Mutating a minibinder against an archaeal zinc finger protein

The target is a C2H2-type zinc finger domain protein from Archaeoglobus profundus. Its site spans helices and loops, with many lysines and arginines around a small nonpolar patch.

Target sequence: MYYCPECPQSFETLPAIKEHYMHSHNSSVCPICGKPVRKSLACHAKMIWQNRGCELHATLYYLLRTGRGGSAKNNGLYRKAREVAEKVLSSRISWNGGDSDE

Starting minibinder: SNRFLRDVYEIALEYAENLEPEDSVELMARNFMSTVEEMRDDFADALPGERDEILRLYREHRDEIYRFAMRELERKKRALQ

Folding the sequences together gives this model.
Amino acid sequence: MYYCPECPQSFETLPAIKEHYMHSHNSSVCPICGKPVRKSLACHAKMIWQNRGCELHATLYYLLRTGRGGSAKNNGLYRKAREVAEKVLSSRISWNGGDSDE
Amino acid sequence: SNRFLRDVYEIALEYAENLEPEDSVELMARNFMSTVEEMRDDFADALPGERDEILRLYREHRDEIYRFAMRELERKKRALQ
């Protein structure tokens, strides 16, 4: 069972929560760190994860990155992000540590 | 101007804006170029009739894109001292 970090919904599969998140929760401001983004929240999340190792940003990158296309190099990174997201989303958390049920 | 290249330069500025004092400029630049390659493939997949043009733009501008990113990152690094 995987839990949305922004609403009370839960899902049985990673593709299901990804589909939900992409359609329900998109923003020009990072929900984790509050920084505005220029073009792509997925690119912002990837940048933070790759340079600082933040697992929440890795999870956000997974949720927002399309699984279609891209180079073989990108597939490897996407797979690593999926592993992190599986771990993180298996617990009911909020991006900023707050209780989303309230 | 071409949207792929315009978006690439916007992302370079975002990388520089998010540089922190402990970050490696070289690592940030390499990670940025990995993102440029991802964008190249995404644009080519989304616009099949323009695939060859997108790939050509990347090949012709790759070194210029990298130099721009390095310059902006180094400028930011100096400003953080």
């Amino acid at each position: 069972m995987y839990y949305c970090p922004e609403c009370p919904q839960s899902f049985e599969t990673l593709p299901a929560i990804k589909e939900h998140y992409m359609h329900s929760h998109n923003s020009s401001v990072c929900p984790i760190c509050g920084k505005p983004v220029r073009k792509s929240l997925a690119c912002h999340a990837k940048m933070i994860w790759q340079n600082r190792g933040c697992e929440l940003h890795a999870t956000l990158y997974y949720l927002l990155r399309t699984g279609r296309g891209g180079s073989a190099k990108n597939n490897g990174l996407y797979r690593k992000a999926r592993e992190v997201a599986e771990k993180v989303l298996s617990s009911r958390i909020s991006w900023n540590g707050g209780d989303s049920d309230e | 101007s071409n949207r792929f290249l315009r978006d690439v330069y916007e992302i370079a500025l975002e990388y520089a804006e998010n540089l922190e004092p402990e970050d490696s400029v070289e690592l940030m630049a390499r990670n940025f170029m990995s993102t440029v390659e991802e964008m190249r493939d995404d644009f080519a997949d989304a616009l099949p009739g323009e695939r060859d043009e997108i790939l050509r733009l990347y090949r012709e501008h790759r070194d210029e894109i990298y130099r721009f990113a390095m310059r902006e990152l180094e400028r930011k690094k100096r400003a953080l001292q």

All structures and binding effects here were computed, not measured. Mutations were always in the 81-residue binder, and each trial was built on and compared with the incumbent, the best design up to then.

Trial 1. S34W and D41Q replaced residues that grazed target K46 and target S71 and N74, respectively. The binder was expected to bind far less tightly. No reliable pose emerged. Tryptophan may have been too bulky, but the two effects could not be separated.

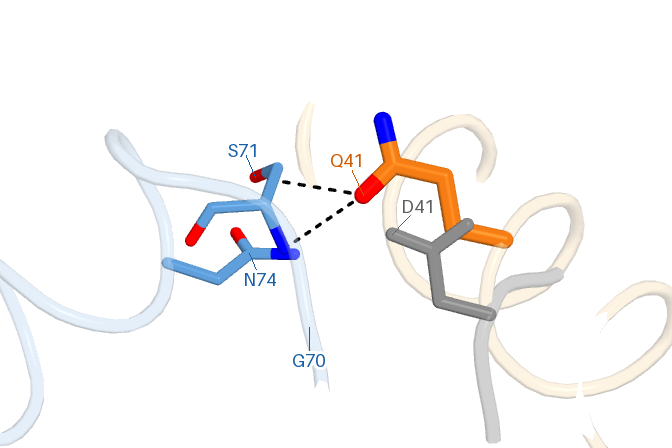
D41Q near target G70, S71 and N74, with the old side chain gray, the new one orange and target residues blue. These views use one predicted model apiece and draw its polar contacts as dashes; only those that persist from model to model count as bonds in the text.

Trial 2. D7E lengthened an aspartate that lay against target K39 and formed a salt bridge with it. Predicted binding fell below the incumbent's. The glutamate made no lasting contact, suggesting that reach mattered as well as charge.

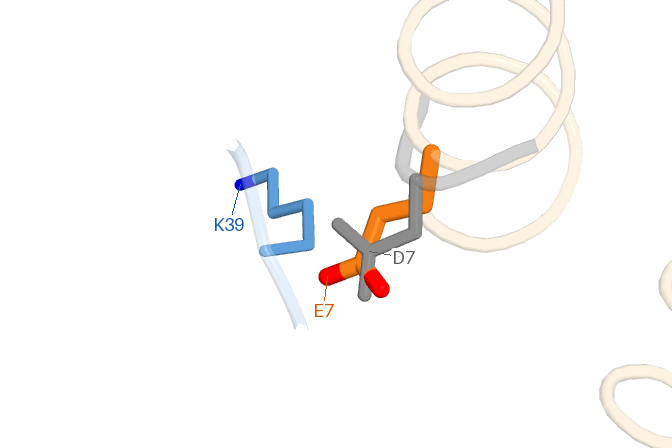
D7E beside target K39.

Trial 3. E14W, E20W and D41S came together. E14 had touched target V37 and hydrogen-bonded to the R38 backbone, E20 had paired with target R52, and D41 had skimmed the site. The set seemed strongly unfavorable to modelled binding. W14 reached target H44 and M47, and S41 bonded to the target G70 backbone, but W20 lay on R52 without a salt bridge. Nearby contacts with target R38 and K39 also rearranged, perhaps outweighing the gains.

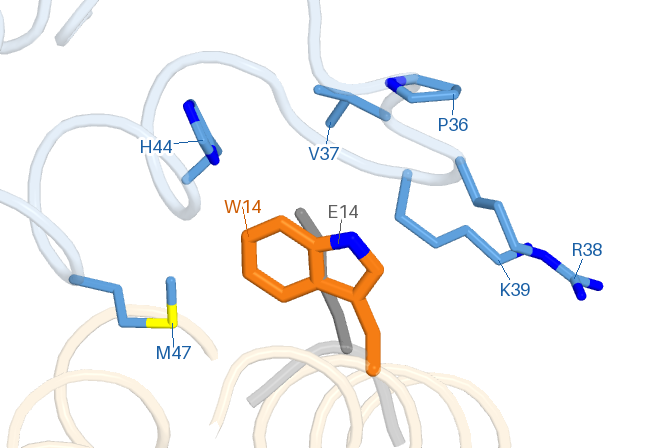
E14W among target V37, R38, H44 and M47.

Trial 4. N18L replaced an asparagine that hydrogen-bonded to target K35, touched M47 and bonded to R52 through its own backbone. Weaker binding was predicted. Leucine kept the backbone bond and packed against target K35, H44 and M47, but could not hydrogen-bond to K35. That loss probably hurt, as may binder M28's parting from target N51.

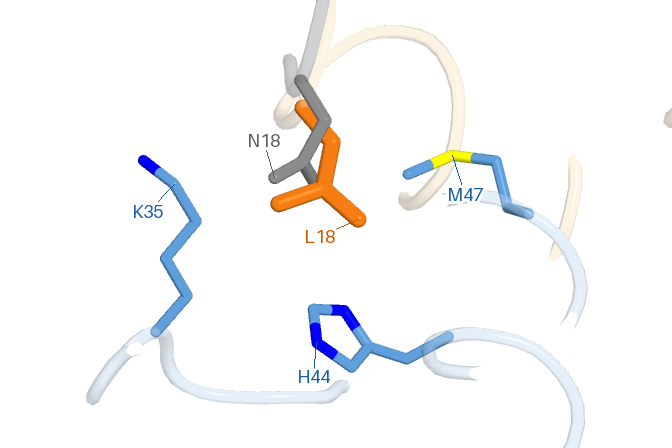
N18L with target K35, H44 and M47.

Trial 5. L13M and E17H changed a packing contact and a salt bridge with target R38, while E37D shortened the partner of target K73. The variant was computed to be worse than the incumbent. M13 and D37 held no steady contacts, and H17 only brushed R38. Binder E10 also left R38, so the loosening around that arginine was a plausible cause.

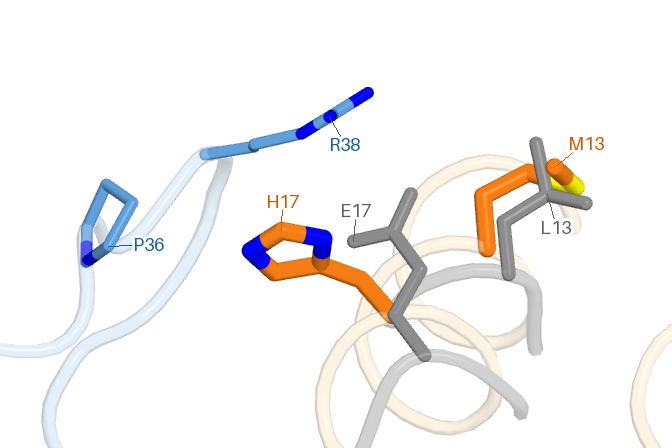
E17H and L13M near target P36 and R38.

Trial 6. D7Q and E20W removed the acids paired with target K39 and R52. Together they appeared highly detrimental to predicted binding. Q7 lost contact, W20 merely rested on R52, and binder N18 lost its bond to target K35. Neutralizing two acids against so positive a surface was probably costly.

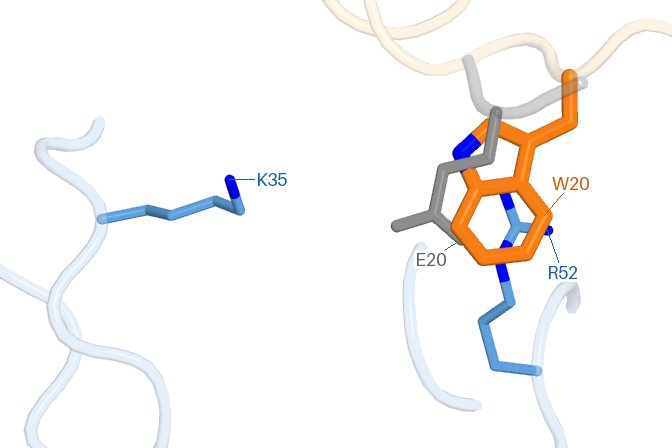
E20W near target K35 and R52.

Trial 7. E14W, L19Y and E38S were combined. E14 had lain on target V37 and R38, L19 had grazed target R52, and E38 had bridged target K46 and R65 while bonding to Y61. Much weaker binding was expected. The pose was uncertain. Serine could hardly have maintained E38's network, though the other mutations may have contributed.

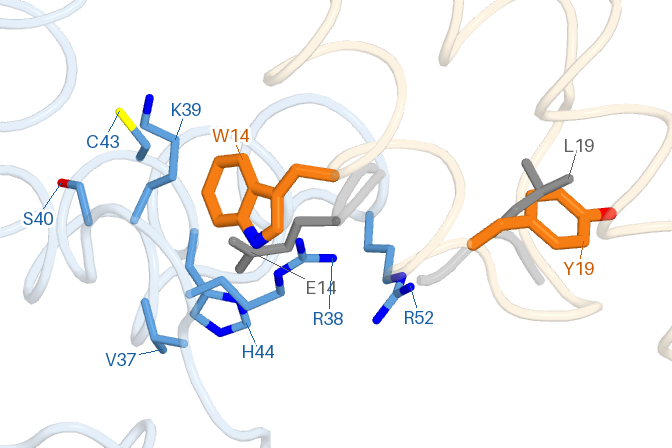
E14W and L19Y with target V37, R38, H44 and R52.

Trial 8. D7E and I11T altered two residues resting on target K39, and E17D shortened a partner of target R38. The prediction fell far short of the incumbent. D17 kept its salt bridge, but E7 and T11 scarcely reached K39, and binder E10 swapped its bridge from R38 to K39. Poorer packing around the lysine may explain the drop.

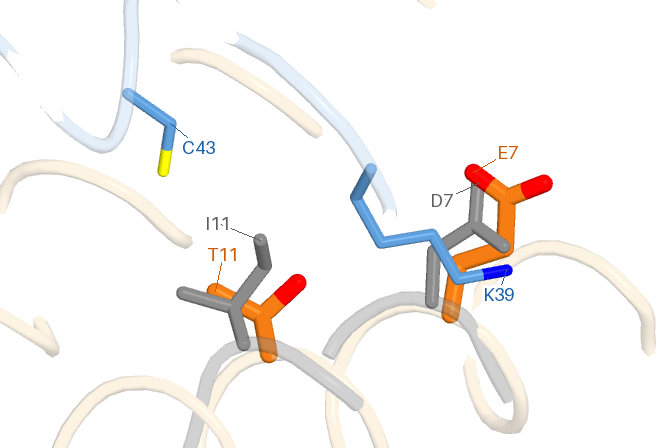
I11T and D7E near target K39 and C43.

Trial 9. E14N, N31F and T35F replaced residues that hydrogen-bonded to the target's R38 backbone, N51 and K46, respectively. The trio looked very unfavorable to computed binding. No dependable pose was found. Phenylalanine side chains cannot make those bonds and might have crowded the interface.

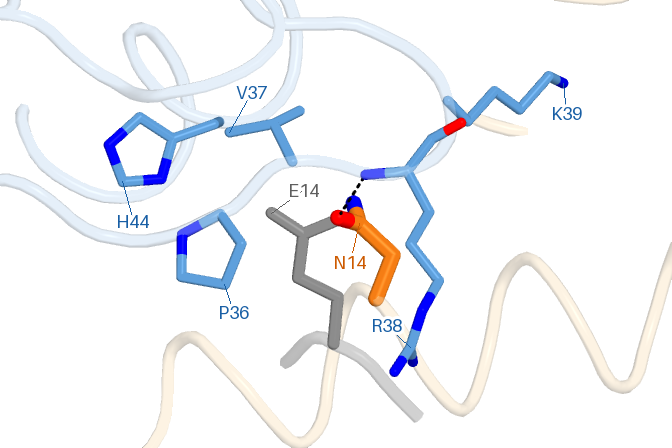
E14N near target V37, R38 and H44.

Trial 10. E10K reversed the charge of a residue that bridged to target R38 and touched K39. The binder was predicted to hold less tightly. K10 made no stable contact, plausibly because both positive neighbors repelled it.

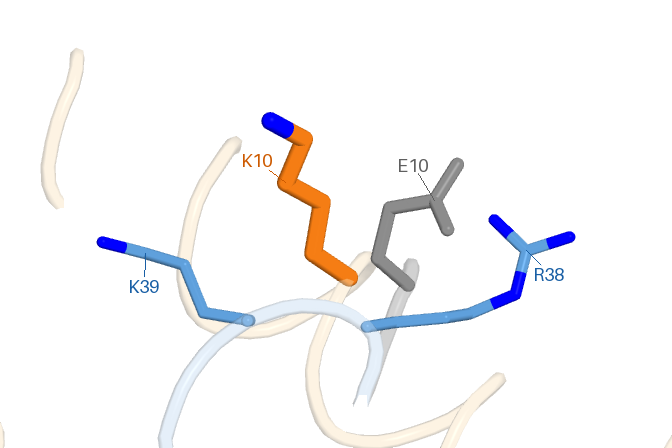
E10K beside target R38 and K39.

Trial 11. E10I replaced the same partner of target R38, and S34D changed the serine grazing target K46. Modelled binding improved, and the pair entered the incumbent. I10 packed against R38, while D34 formed a salt bridge with target K73. Either could have helped, and position 10 evidently did not require an acid in this combination.

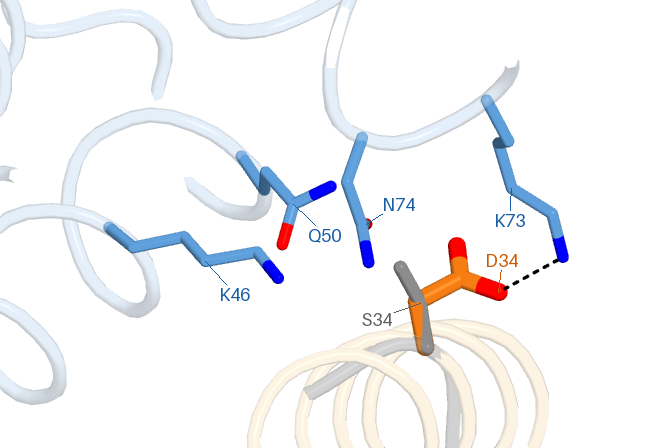
S34D among target K46, Q50, K73 and N74.

Trial 12. N31G removed a side chain that lay on target Q50 and hydrogen-bonded to N51. This seemed severely damaging to predicted binding. The complex had no trustworthy pose. Glycine offers no side chain for those contacts and may also have loosened the binder's second helix.

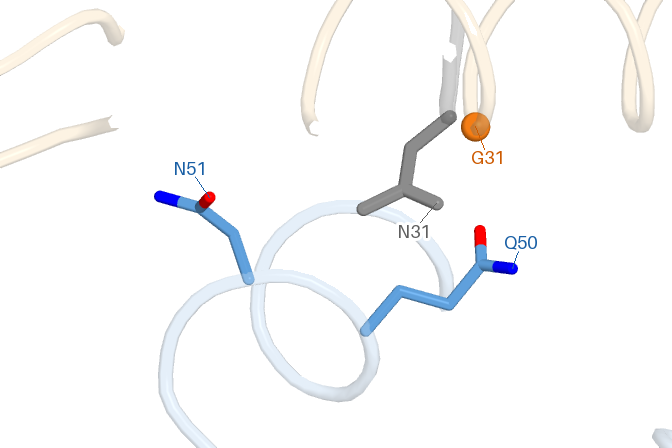
N31G beside target Q50 and N51.

Trial 13. E14R changed a residue touching target R38, while D34Y and E37H removed both acids paired with target K73. Binding was expected to weaken sharply. Again the pose was unresolved. Adding a positive charge and removing three negative ones probably suited this basic site poorly.

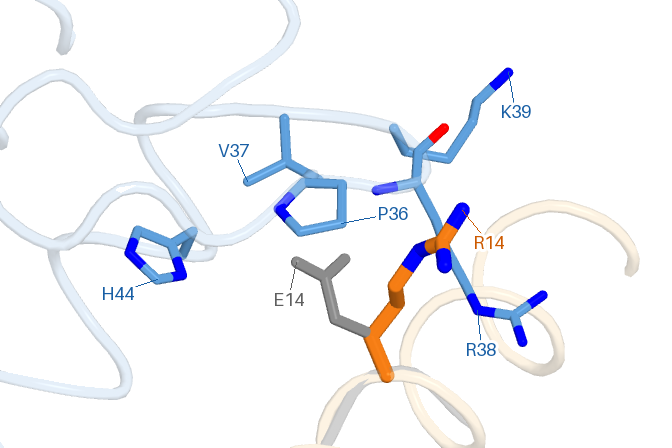
E14R, overlaid on the earlier design's pose, near target V37, R38 and K39.

Trial 14. M28F replaced a methionine lying against target M47 and N51. The prediction beat the incumbent, so F28 was kept. It retained both contacts and added a backbone hydrogen bond to N51, against which binder N31 now also packed. The rigid ring likely fitted this patch more snugly.

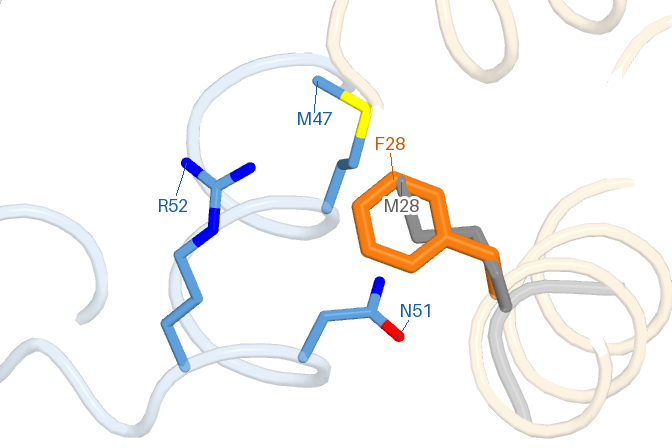
M28F with target M47, N51 and R52.

Trial 15. F28R replaced that ring on target M47 and N51, and F43V changed a residue with no steady target contact. The pair appeared very harmful to modelled binding. R28 sat close to the like charge of target R52, and binder N31 lost its bond to N51. Repulsion and lost packing were likely causes, though V43 could have disturbed the binder's fold.

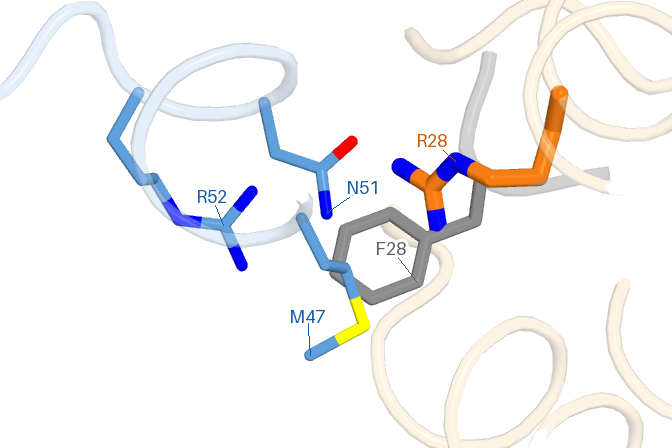
F28R near target M47, N51 and R52.

Trial 16. R3I, E14H and D23E came together. R3 had made no lasting contact, E14 had lain on target V37 and R38, and D23 had paired with target R52. Tighter binding was predicted, and all three joined the incumbent. H14 packed against target V37, H44 and M47 and hydrogen-bonded to H44. E23 kept the salt bridge, I3 made no steady contact, and binder I10 moved from target R38 to K39. Histidine's blend of packing and bonding was a plausible, but not isolated, source of the gain.

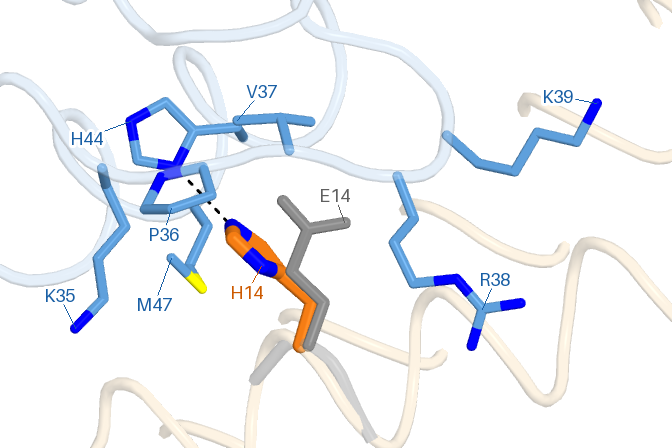
E14H among target V37, R38, H44 and M47.

Trial 17. Y15I replaced a tyrosine on target M47, while E17D and E20D shortened acids that by then had little or no target contact. The computed result was far worse than the incumbent. No convincing pose remained. Losing the ring against M47 was one suspect, although aspartate also tends to weaken helices.

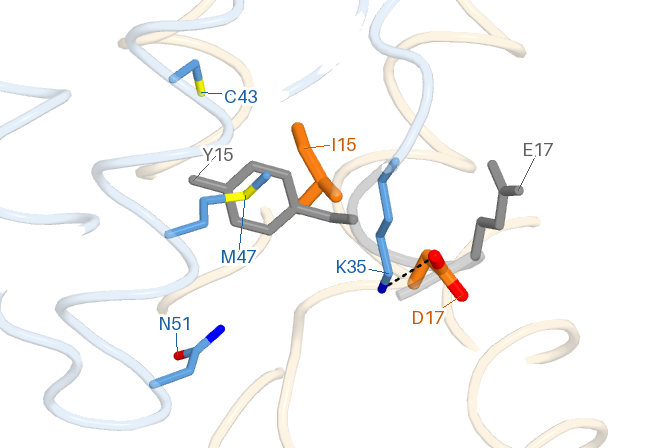
Y15I and E17D near target K35, C43, M47 and N51.

Trial 18. E38K reversed the acid that bridged target K46 and R65 and hydrogen-bonded to Y61. It seemed strongly unfavorable to predicted binding. K38 only skimmed target N74, the pose shifted, and binder I10 and H14 lost contacts. Repulsion from K46 and R65 probably displaced the binder.

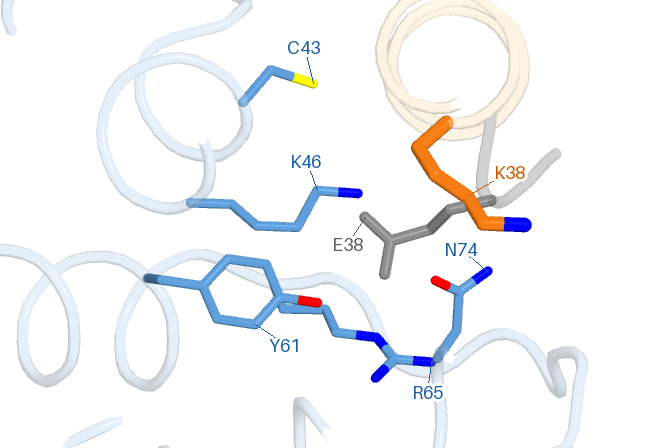
E38K among target K46, Y61, R65 and N74.

The best design came from trial 16 and carried R3I, E10I, E14H, D23E, M28F and S34D. Its interface was confidently modelled, and its predicted binding was far better than the starting design's.

Final minibinder: SNIFLRDVYIIALHYAENLEPEESVELFARNFMDTVEEMRDDFADALPGERDEILRLYREHRDEIYRFAMRELERKKRALQ

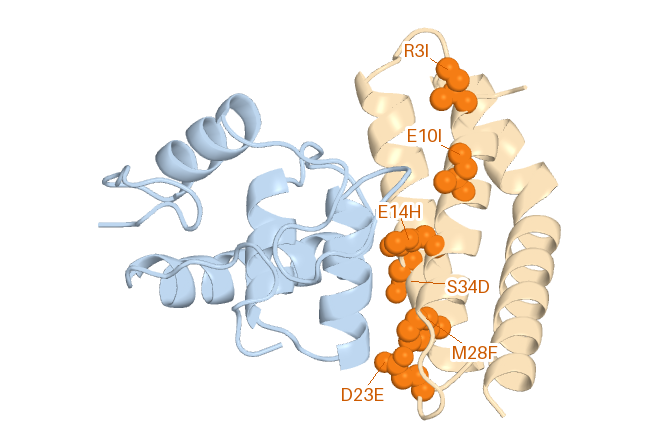
The final complex, with the target pale blue, the binder pale orange and side chains differing from the start as orange spheres.

The predictions favor a binder that covers the target's nonpolar patch and meets the surrounding positive charges with well-placed acids. Binder H14, Y15 and F28 set rings against target M47, while I11, T35 and M39 covered target C43. Among the acids, binder E38 engaged target K46 and R65, D34 paired with target K73, and E23 with target R52. Against target K39, the models preferred aspartate to glutamate at binder position 7 and accepted isoleucine at 10. They also favored keeping binder N18 and N31, asparagines able to both pack and hydrogen-bond.

The predictions argue against positive charges at binder positions 10 and 38, and probably 28, as well as leucine at 18 and glycine at 31. Tryptophan at 14, 20 or 34 appeared only in poorly performing combinations, so it is suspect, though never tested alone.